The surface this binder covers, on a rhodanese domain protein from Psychromonas, has two neighbouring parts. One is the side of a helix, where isoleucine sits among glutamines and a lysine. The other is the target's C-terminal stretch, a loop with exposed backbone groups and tyrosine and proline rings. The binder is a helical miniprotein of 74 residues.

Target sequence: MIIKNMLKLATLLLFSSFCNAQVSHIEPQQLIKQIQNEKLLVILDVRTENEYTQGHIQGAINIPYDQLRKEQDKIIAYKDQQVILYCHSGRRADMAARTLQALGFTKLIDLTGHMVLWEQLQYPLVN

Starting binder: EEEEEEEEEDEVEELVLQMYKRQIRRAERRGASSRAFREARFWIYRALSAPPPERRKYFAEFAKYWREFKREQQ

Predicted structure:
Amino acid sequence: MIIKNMLKLATLLLFSSFCNAQVSHIEPQQLIKQIQNEKLLVILDVRTENEYTQGHIQGAINIPYDQLRKEQDKIIAYKDQQVILYCHSGRRADMAARTLQALGFTKLIDLTGHMVLWEQLQYPLVN
Amino acid sequence: EEEEEEEEEDEVEELVLQMYKRQIRRAERRGASSRAFREARFWIYRALSAPPPERRKYFAEFAKYWREFKREQQ
Repeated sequence: MIIKNMLKLATLLLFSSFCNAQVSHIEPQQLIKQIQNEKLLVILDVRTENEYTQGHIQGAINIPYDQLRKEQDKIIAYKDQQVILYCHSGRRADMAARTLQALGFTKLIDLTGHMVLWEQLQYPLVN
Repeated sequence: EEEEEEEEEDEVEELVLQMYKRQIRRAERRGASSRAFREARFWIYRALSAPPPERRKYFAEFAKYWREFKREQQ
């Protein structure tokens, strides 16, 4: 009796741990290399539209973090692919990751240091 | 090791310079010709021609004029 309950609890804990898997990270230097290799990338900028138009990473799609559910038809086709997320400093990207995970995205990648580090490194932007 | 880390940093630096060079070439094809643009163009090519220890000073000049050029476009 007690062993069966412990087995069921262990099963629930495994599912919970699986659902809370950490988001991977990519360094700005690695992203530069992937962009230059013309790799097919999905890069999602979750900043405001104004921030995006002032300058963004080459190839990035813009969907502000608080509009992801409303605008999900723009990105849902990529839910089984690697998606690189960034915002300005990380907070909005963390919130976006939780929303995207709830929408079924399983291969999210966070840009280490976000736009703050990218700009500190003086890496190029487009607009 | 330390030497391998330096080689990777130089490789990424080269890639970044090439990305900026492409942006310079695109702007040139679109008719950019201001003084800020011409200075930016000069310094990006100077940085690309330099050995790695000298690139940062030339890139700093490029970045100054590139920011000025981008402001002109706003």

Every structure and outcome here is computed, so each verdict reflects a modelled interface and no binding experiment.

At the start, the binder's first helix makes most of the contacts. Its E8 and E11 form salt bridges with target K33, while V12, L15, V16 and M19 gather around target I32. Further along, binder R22 hydrogen bonds to target Q36, and Y20 and Q23 to the backbone of the target's loop. From the binder's third helix, F59 rests against target Q122. Each candidate is built on the current lead, initially this design, and compared with it.

The first candidate combines Y20W and A63L, and it comes out far behind in the prediction. Tryptophan keeps the hydrogen bond to the backbone of target Q122 and adds contact with Y123, while L63 leans on the Q122 that alanine only grazed. However, binder Q23 loses its bond to the target's L125 backbone, and V12 leaves target I32. The extra bulk may shift the binder, though either substitution could be responsible.

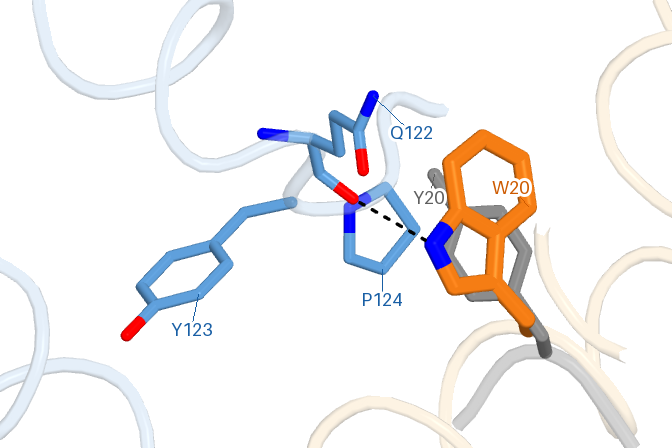
Y20W beside target Q122, Y123 and P124, with the old side chain in gray, the new one in orange and target residues in blue. Here and below, any dashes link polar atoms that lie close in one sampled model; the text goes by what most predictions agree on, which may be fewer bonds.

With V12A and R22Y, predicted affinity falls sharply, and the binder can no longer be placed reliably. In the lead, V12 nestles against target Q29, I32 and K33, and R22 hydrogen bonds to Q36. Alanine offers less nonpolar surface, and tyrosine has a very different reach from arginine, so both contacts could suffer.

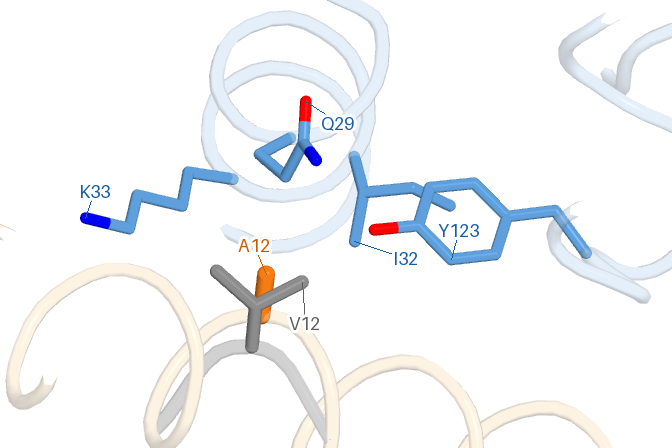
V12A with target Q29, I32, K33 and Y123.

The triple substitution M19I, Y20V and Q23N is expected to reduce affinity greatly. There is no dependable model of this complex, but the original residues are informative. M19 spans target I32, Q36 and P124, and Y20 and Q23 bond to the loop's backbone. All three replacements are shorter and may fail to reach, and valine has no side-chain group for hydrogen bonding.

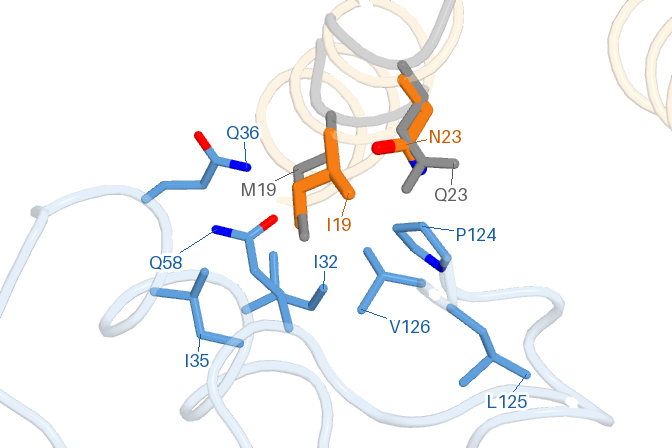
M19I and Q23N laid onto the earlier design's pose, near target I32, Q36, P124 and L125.

L15M, on its own, comes out behind in the prediction. Methionine touches the same target residues as leucine, I32, K33 and Q36, so the contacts do not explain the drop. A branched, less flexible side chain may simply sit better against this helix.

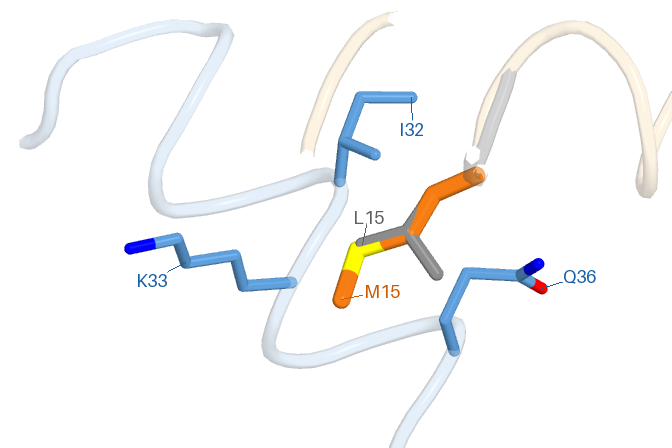
L15M against target I32, K33 and Q36.

Pairing D10N with F59L makes predicted affinity fall steeply. Binder position 10 has no lasting contact with the target in either form, although the substitution removes a negative charge. L59 only brushes target Q122, where phenylalanine lay against it, and binder Y20 gains a bond to the target's Y123 backbone. The thinner contact at 59 is one possible cause, but it cannot be separated from D10N.

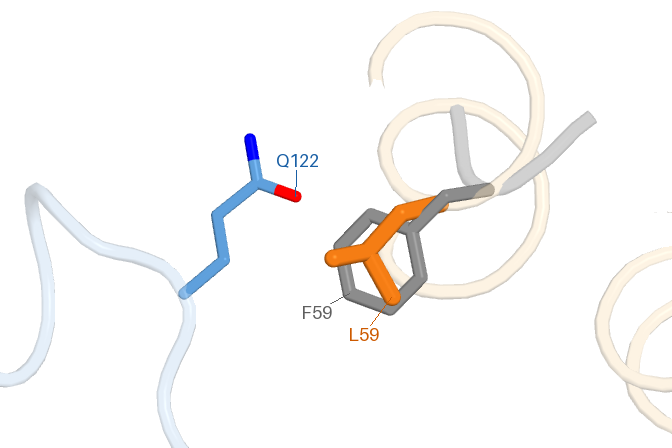
F59L next to target Q122.

E13M, L15I and A60T together come out ahead in the prediction, and all three pass into the new lead. I15 meets target I32, K33 and Q36 just as leucine did, and neither 13 nor 60 holds a steady target contact. The first helix does seem to settle differently: V12 trades target I32 and K33 for Y123, and V16 also leaves I32. A better seating is plausible, but no single substitution can be credited.

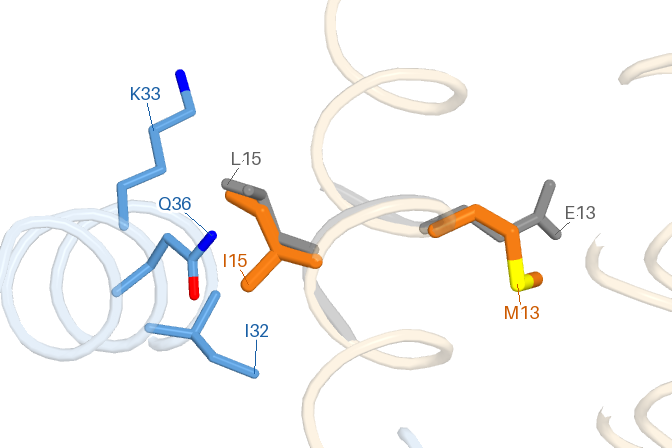
L15I and E13M, with target I32, K33 and Q36.

For I15N with M19N, predicted affinity falls a long way and no trustworthy pose emerges. In the current lead both binder residues cover target I32, with I15 also against K33 and Q36 and M19 against P124. Asparagine is short and polar, so a pair of them probably leaves this nonpolar patch poorly covered.

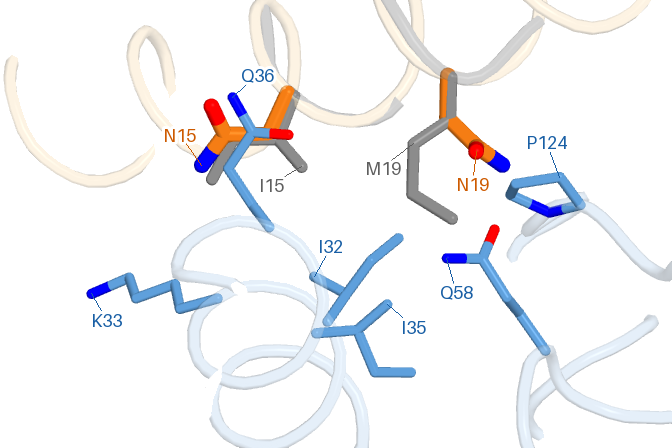
I15N and M19N laid onto the earlier design's pose, facing target I32, K33, Q36 and P124.

The next candidate, I24V with F59L, is expected to enhance affinity and becomes the current lead. Position 24 makes no regular target contact, and this time L59 sits properly against target Q122. Binder R56 gains hydrogen bonds to Q122 and the L121 backbone, and Y20 gains one to the Y123 backbone, while I15 slips off target I32.

F59L was also part of an earlier heavy loss, so leucine is not simply better or worse here. Both its partner substitution and the background, which now includes T60 next door, are different.

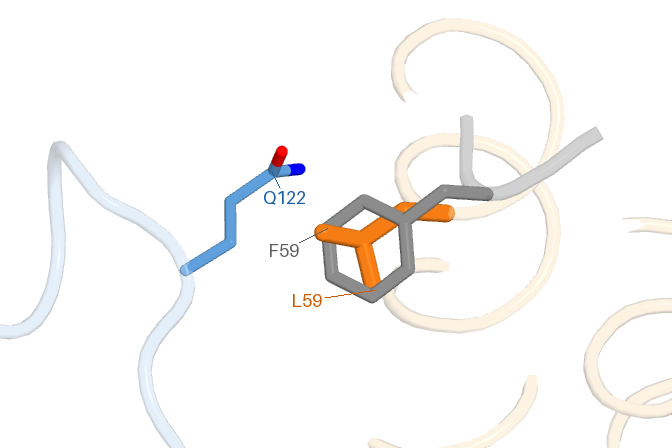
F59L beside target Q122.

Q23K, R56M and L59M put the design far behind in the prediction, with no reliable placement on the target. All three positions address the target's loop. Methionine cannot reproduce the bonds from R56 to L121 and Q122, and lysine can only donate hydrogen bonds, whereas the Q23 amide facing L125 can also accept them. L59M adds flexibility beside Q122. Any of these could contribute.

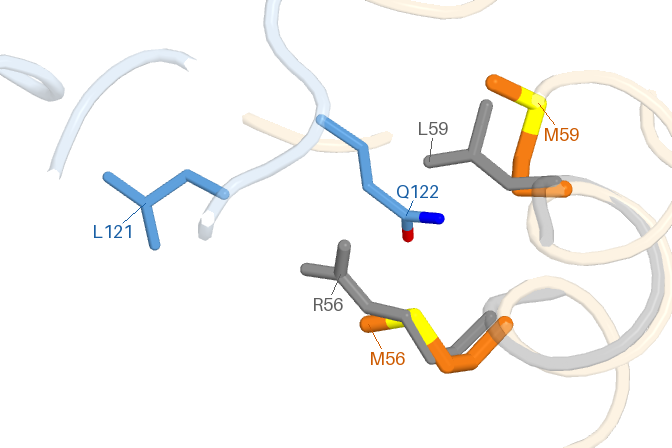
R56M and L59M laid onto the earlier design's pose, near target L121 and Q122.

Restoring two starting residues, through I15L and T60A, makes predicted affinity fall. L15, V12 and V16 all regain contact with target I32. But T60, which in the current lead hydrogen bonds to target Q122, becomes an alanine that hardly reaches it, and R56 loses its bonds to L121 and Q122. This suggests that the polar network at the loop is worth more than extra contact with I32, although the two reversions are not tested apart.

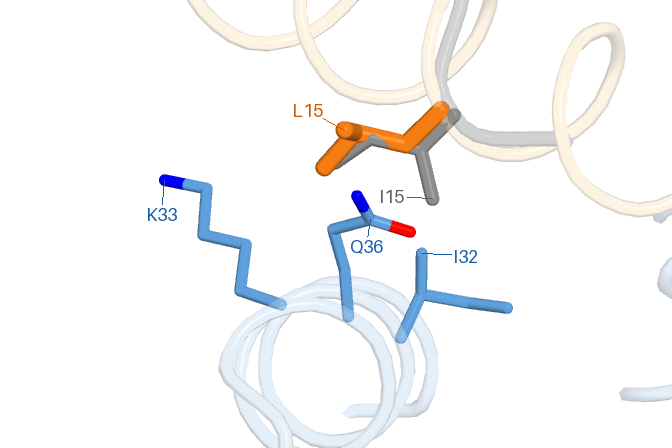
I15L with target I32, K33 and Q36.

R67K leaves predicted affinity essentially unchanged and is not carried forward. Neither side chain at this third-helix position engages the target steadily, and the positive charge is preserved, so a neutral result makes sense.

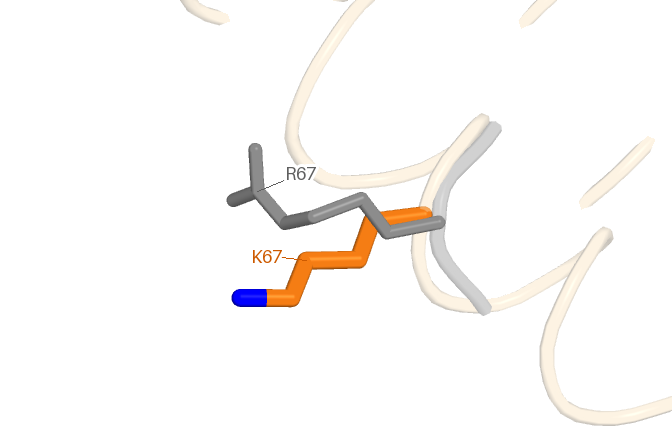
R67K, with no target residue close enough to be drawn.

With A63V alone, predicted affinity rises, and the valine stays in the lead. The gain belongs to this substitution, yet the contacts do not account for it, since both alanine and valine only skim target Q122. Valine might fill a little space at the rim or steady the binder's own helices. The larger leucine was in a losing candidate, but there it came with Y20W.

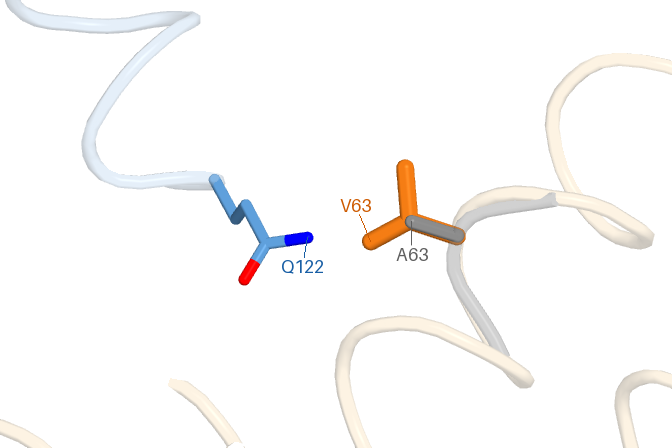
A63V near target Q122.

E8D, E11R and L59W are expected to reduce affinity substantially. D8 keeps the salt bridge to target K33, but R11 replaces an attraction with a positive charge close to that lysine. At the loop, W59 both touches and hydrogen bonds to target Q122, while R56 and T60 lose their bonds to the target. Charge repulsion and crowding by the large ring are both reasonable explanations.

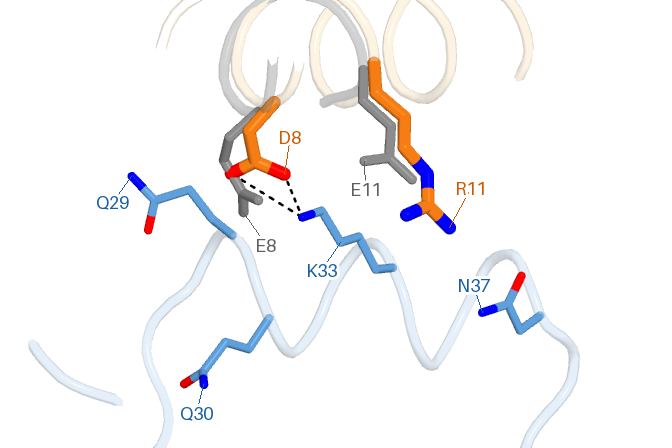
E8D and E11R around target K33, with Q29, Q30 and N37 nearby.

A candidate carrying E8Q and Q23L lands well behind in the prediction, and its binding position is uncertain. Glutamine lacks the charge with which E8 pairs with target K33, and leucine lacks the amide with which Q23 bonds to the target's L125 backbone. Polar anchors at both ends of the first helix's contact strip are thus removed at once.

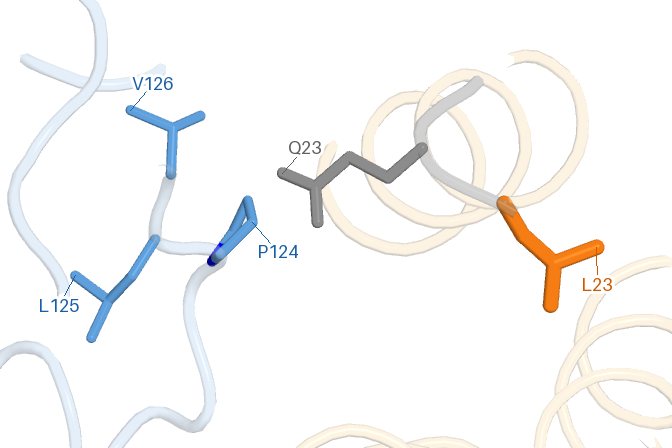
Q23L laid onto the earlier design's pose, beside target P124, L125 and V126.

Predicted affinity falls with V12A and Q74Y. Alanine still touches target Q29 but no longer reaches Y123. Binder I15 and V16 pick up target I32, and R22 loses its bond to Q36. At the binder's tail, a glancing contact with target Q54 becomes an equally faint one with N127. The smaller residue at 12 seems the likelier cause, though it has not been tried alone.

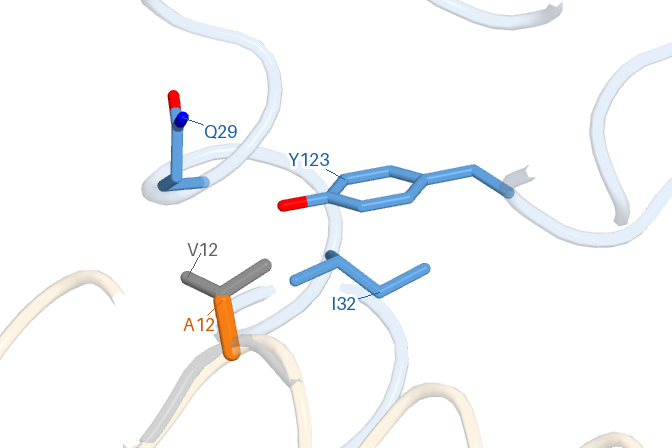
V12A with target Q29, I32 and Y123, the old binder laid onto the new pose.

E11P with Y20A comes out far behind in the prediction and yields no convincing complex. In the current lead, Y20 lies along target Q122, Y123 and P124 and hydrogen bonds to the backbone at Q122 and Y123, which alanine could hardly replace. Proline removes the salt bridge from E11 to target K33 and is also likely to distort the helix.

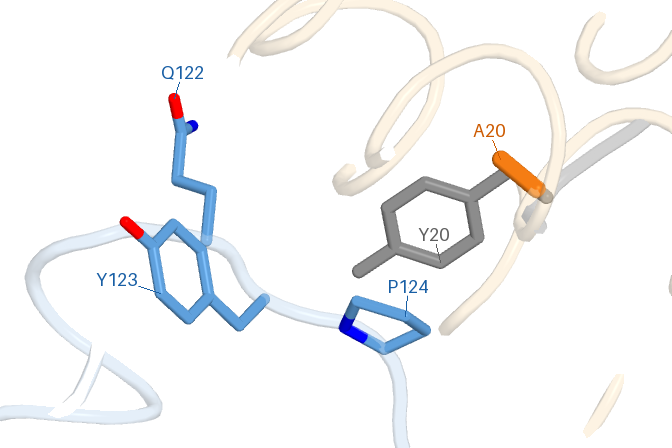
Y20A laid onto the earlier design's pose, facing target Q122, Y123 and P124.

R22Q with R56Q comes out about level in the prediction, so the lead keeps both arginines. Q22 gives up the bond to target Q36. Q56 loses the target's L121 backbone but still bonds to Q122, and binder V12 regains contact with target K33. The lost bonds appear dispensable or compensated, and neither position seems to require a positive charge.

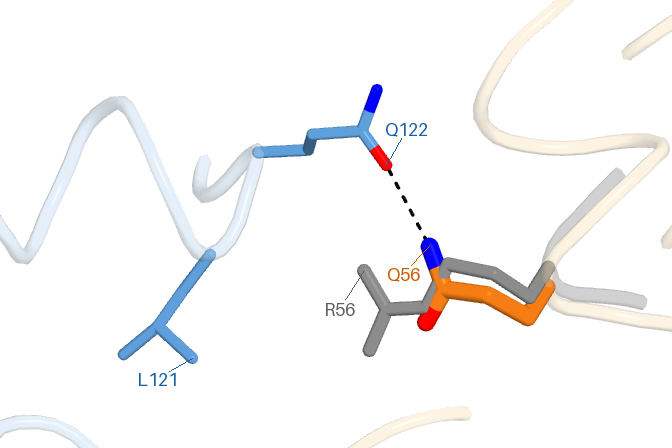
R56Q beside target L121 and Q122.

The best design overall is the lead that emerges from A63V. It differs from the start by E13M, L15I, I24V, F59L, A60T and A63V, and it comes out far ahead of the start in the prediction, with a confidently modelled interface. That model also shows binder K70 hydrogen bonding to target N127.

Final binder: EEEEEEEEEDEVMEIVLQMYKRQVRRAERRGASSRAFREARFWIYRALSAPPPERRKYLTEFVKYWREFKREQQ

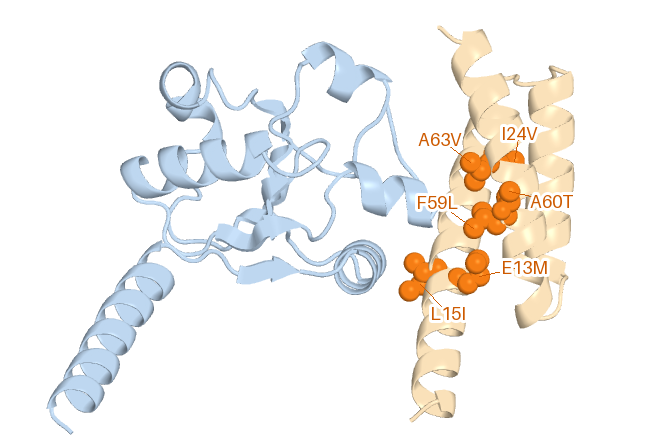
The whole final complex, with the target in pale blue, the binder in pale orange and side chains that differ from the start as orange spheres.

Against the target's helix, the predictions favor acidic residues at binder positions 8 and 11, facing K33, followed by a nonpolar strip. That strip has valine at 12 and 16, both reaching target Y123, a branched residue such as isoleucine at 15, and a long methionine at 19 bridging target I32 and P124. More contact with I32 does not by itself bring higher predicted affinity.

Against the target's loop, they favor hydrogen bonds. Tyrosine at binder position 20 and glutamine at 23 address the backbone, while threonine at 60 and arginine or glutamine at 56 address target Q122, with moderately sized leucine at 59 and valine at 63 alongside. Positions 22 and 67 appear more forgiving. Most of this evidence comes from combined substitutions, but the predictions argue against a positive charge beside target K33, proline in the first helix, shortened or polar residues in the nonpolar strip, tryptophan crowding the loop, and loss of the side chains at 20 and 23 that hold its backbone.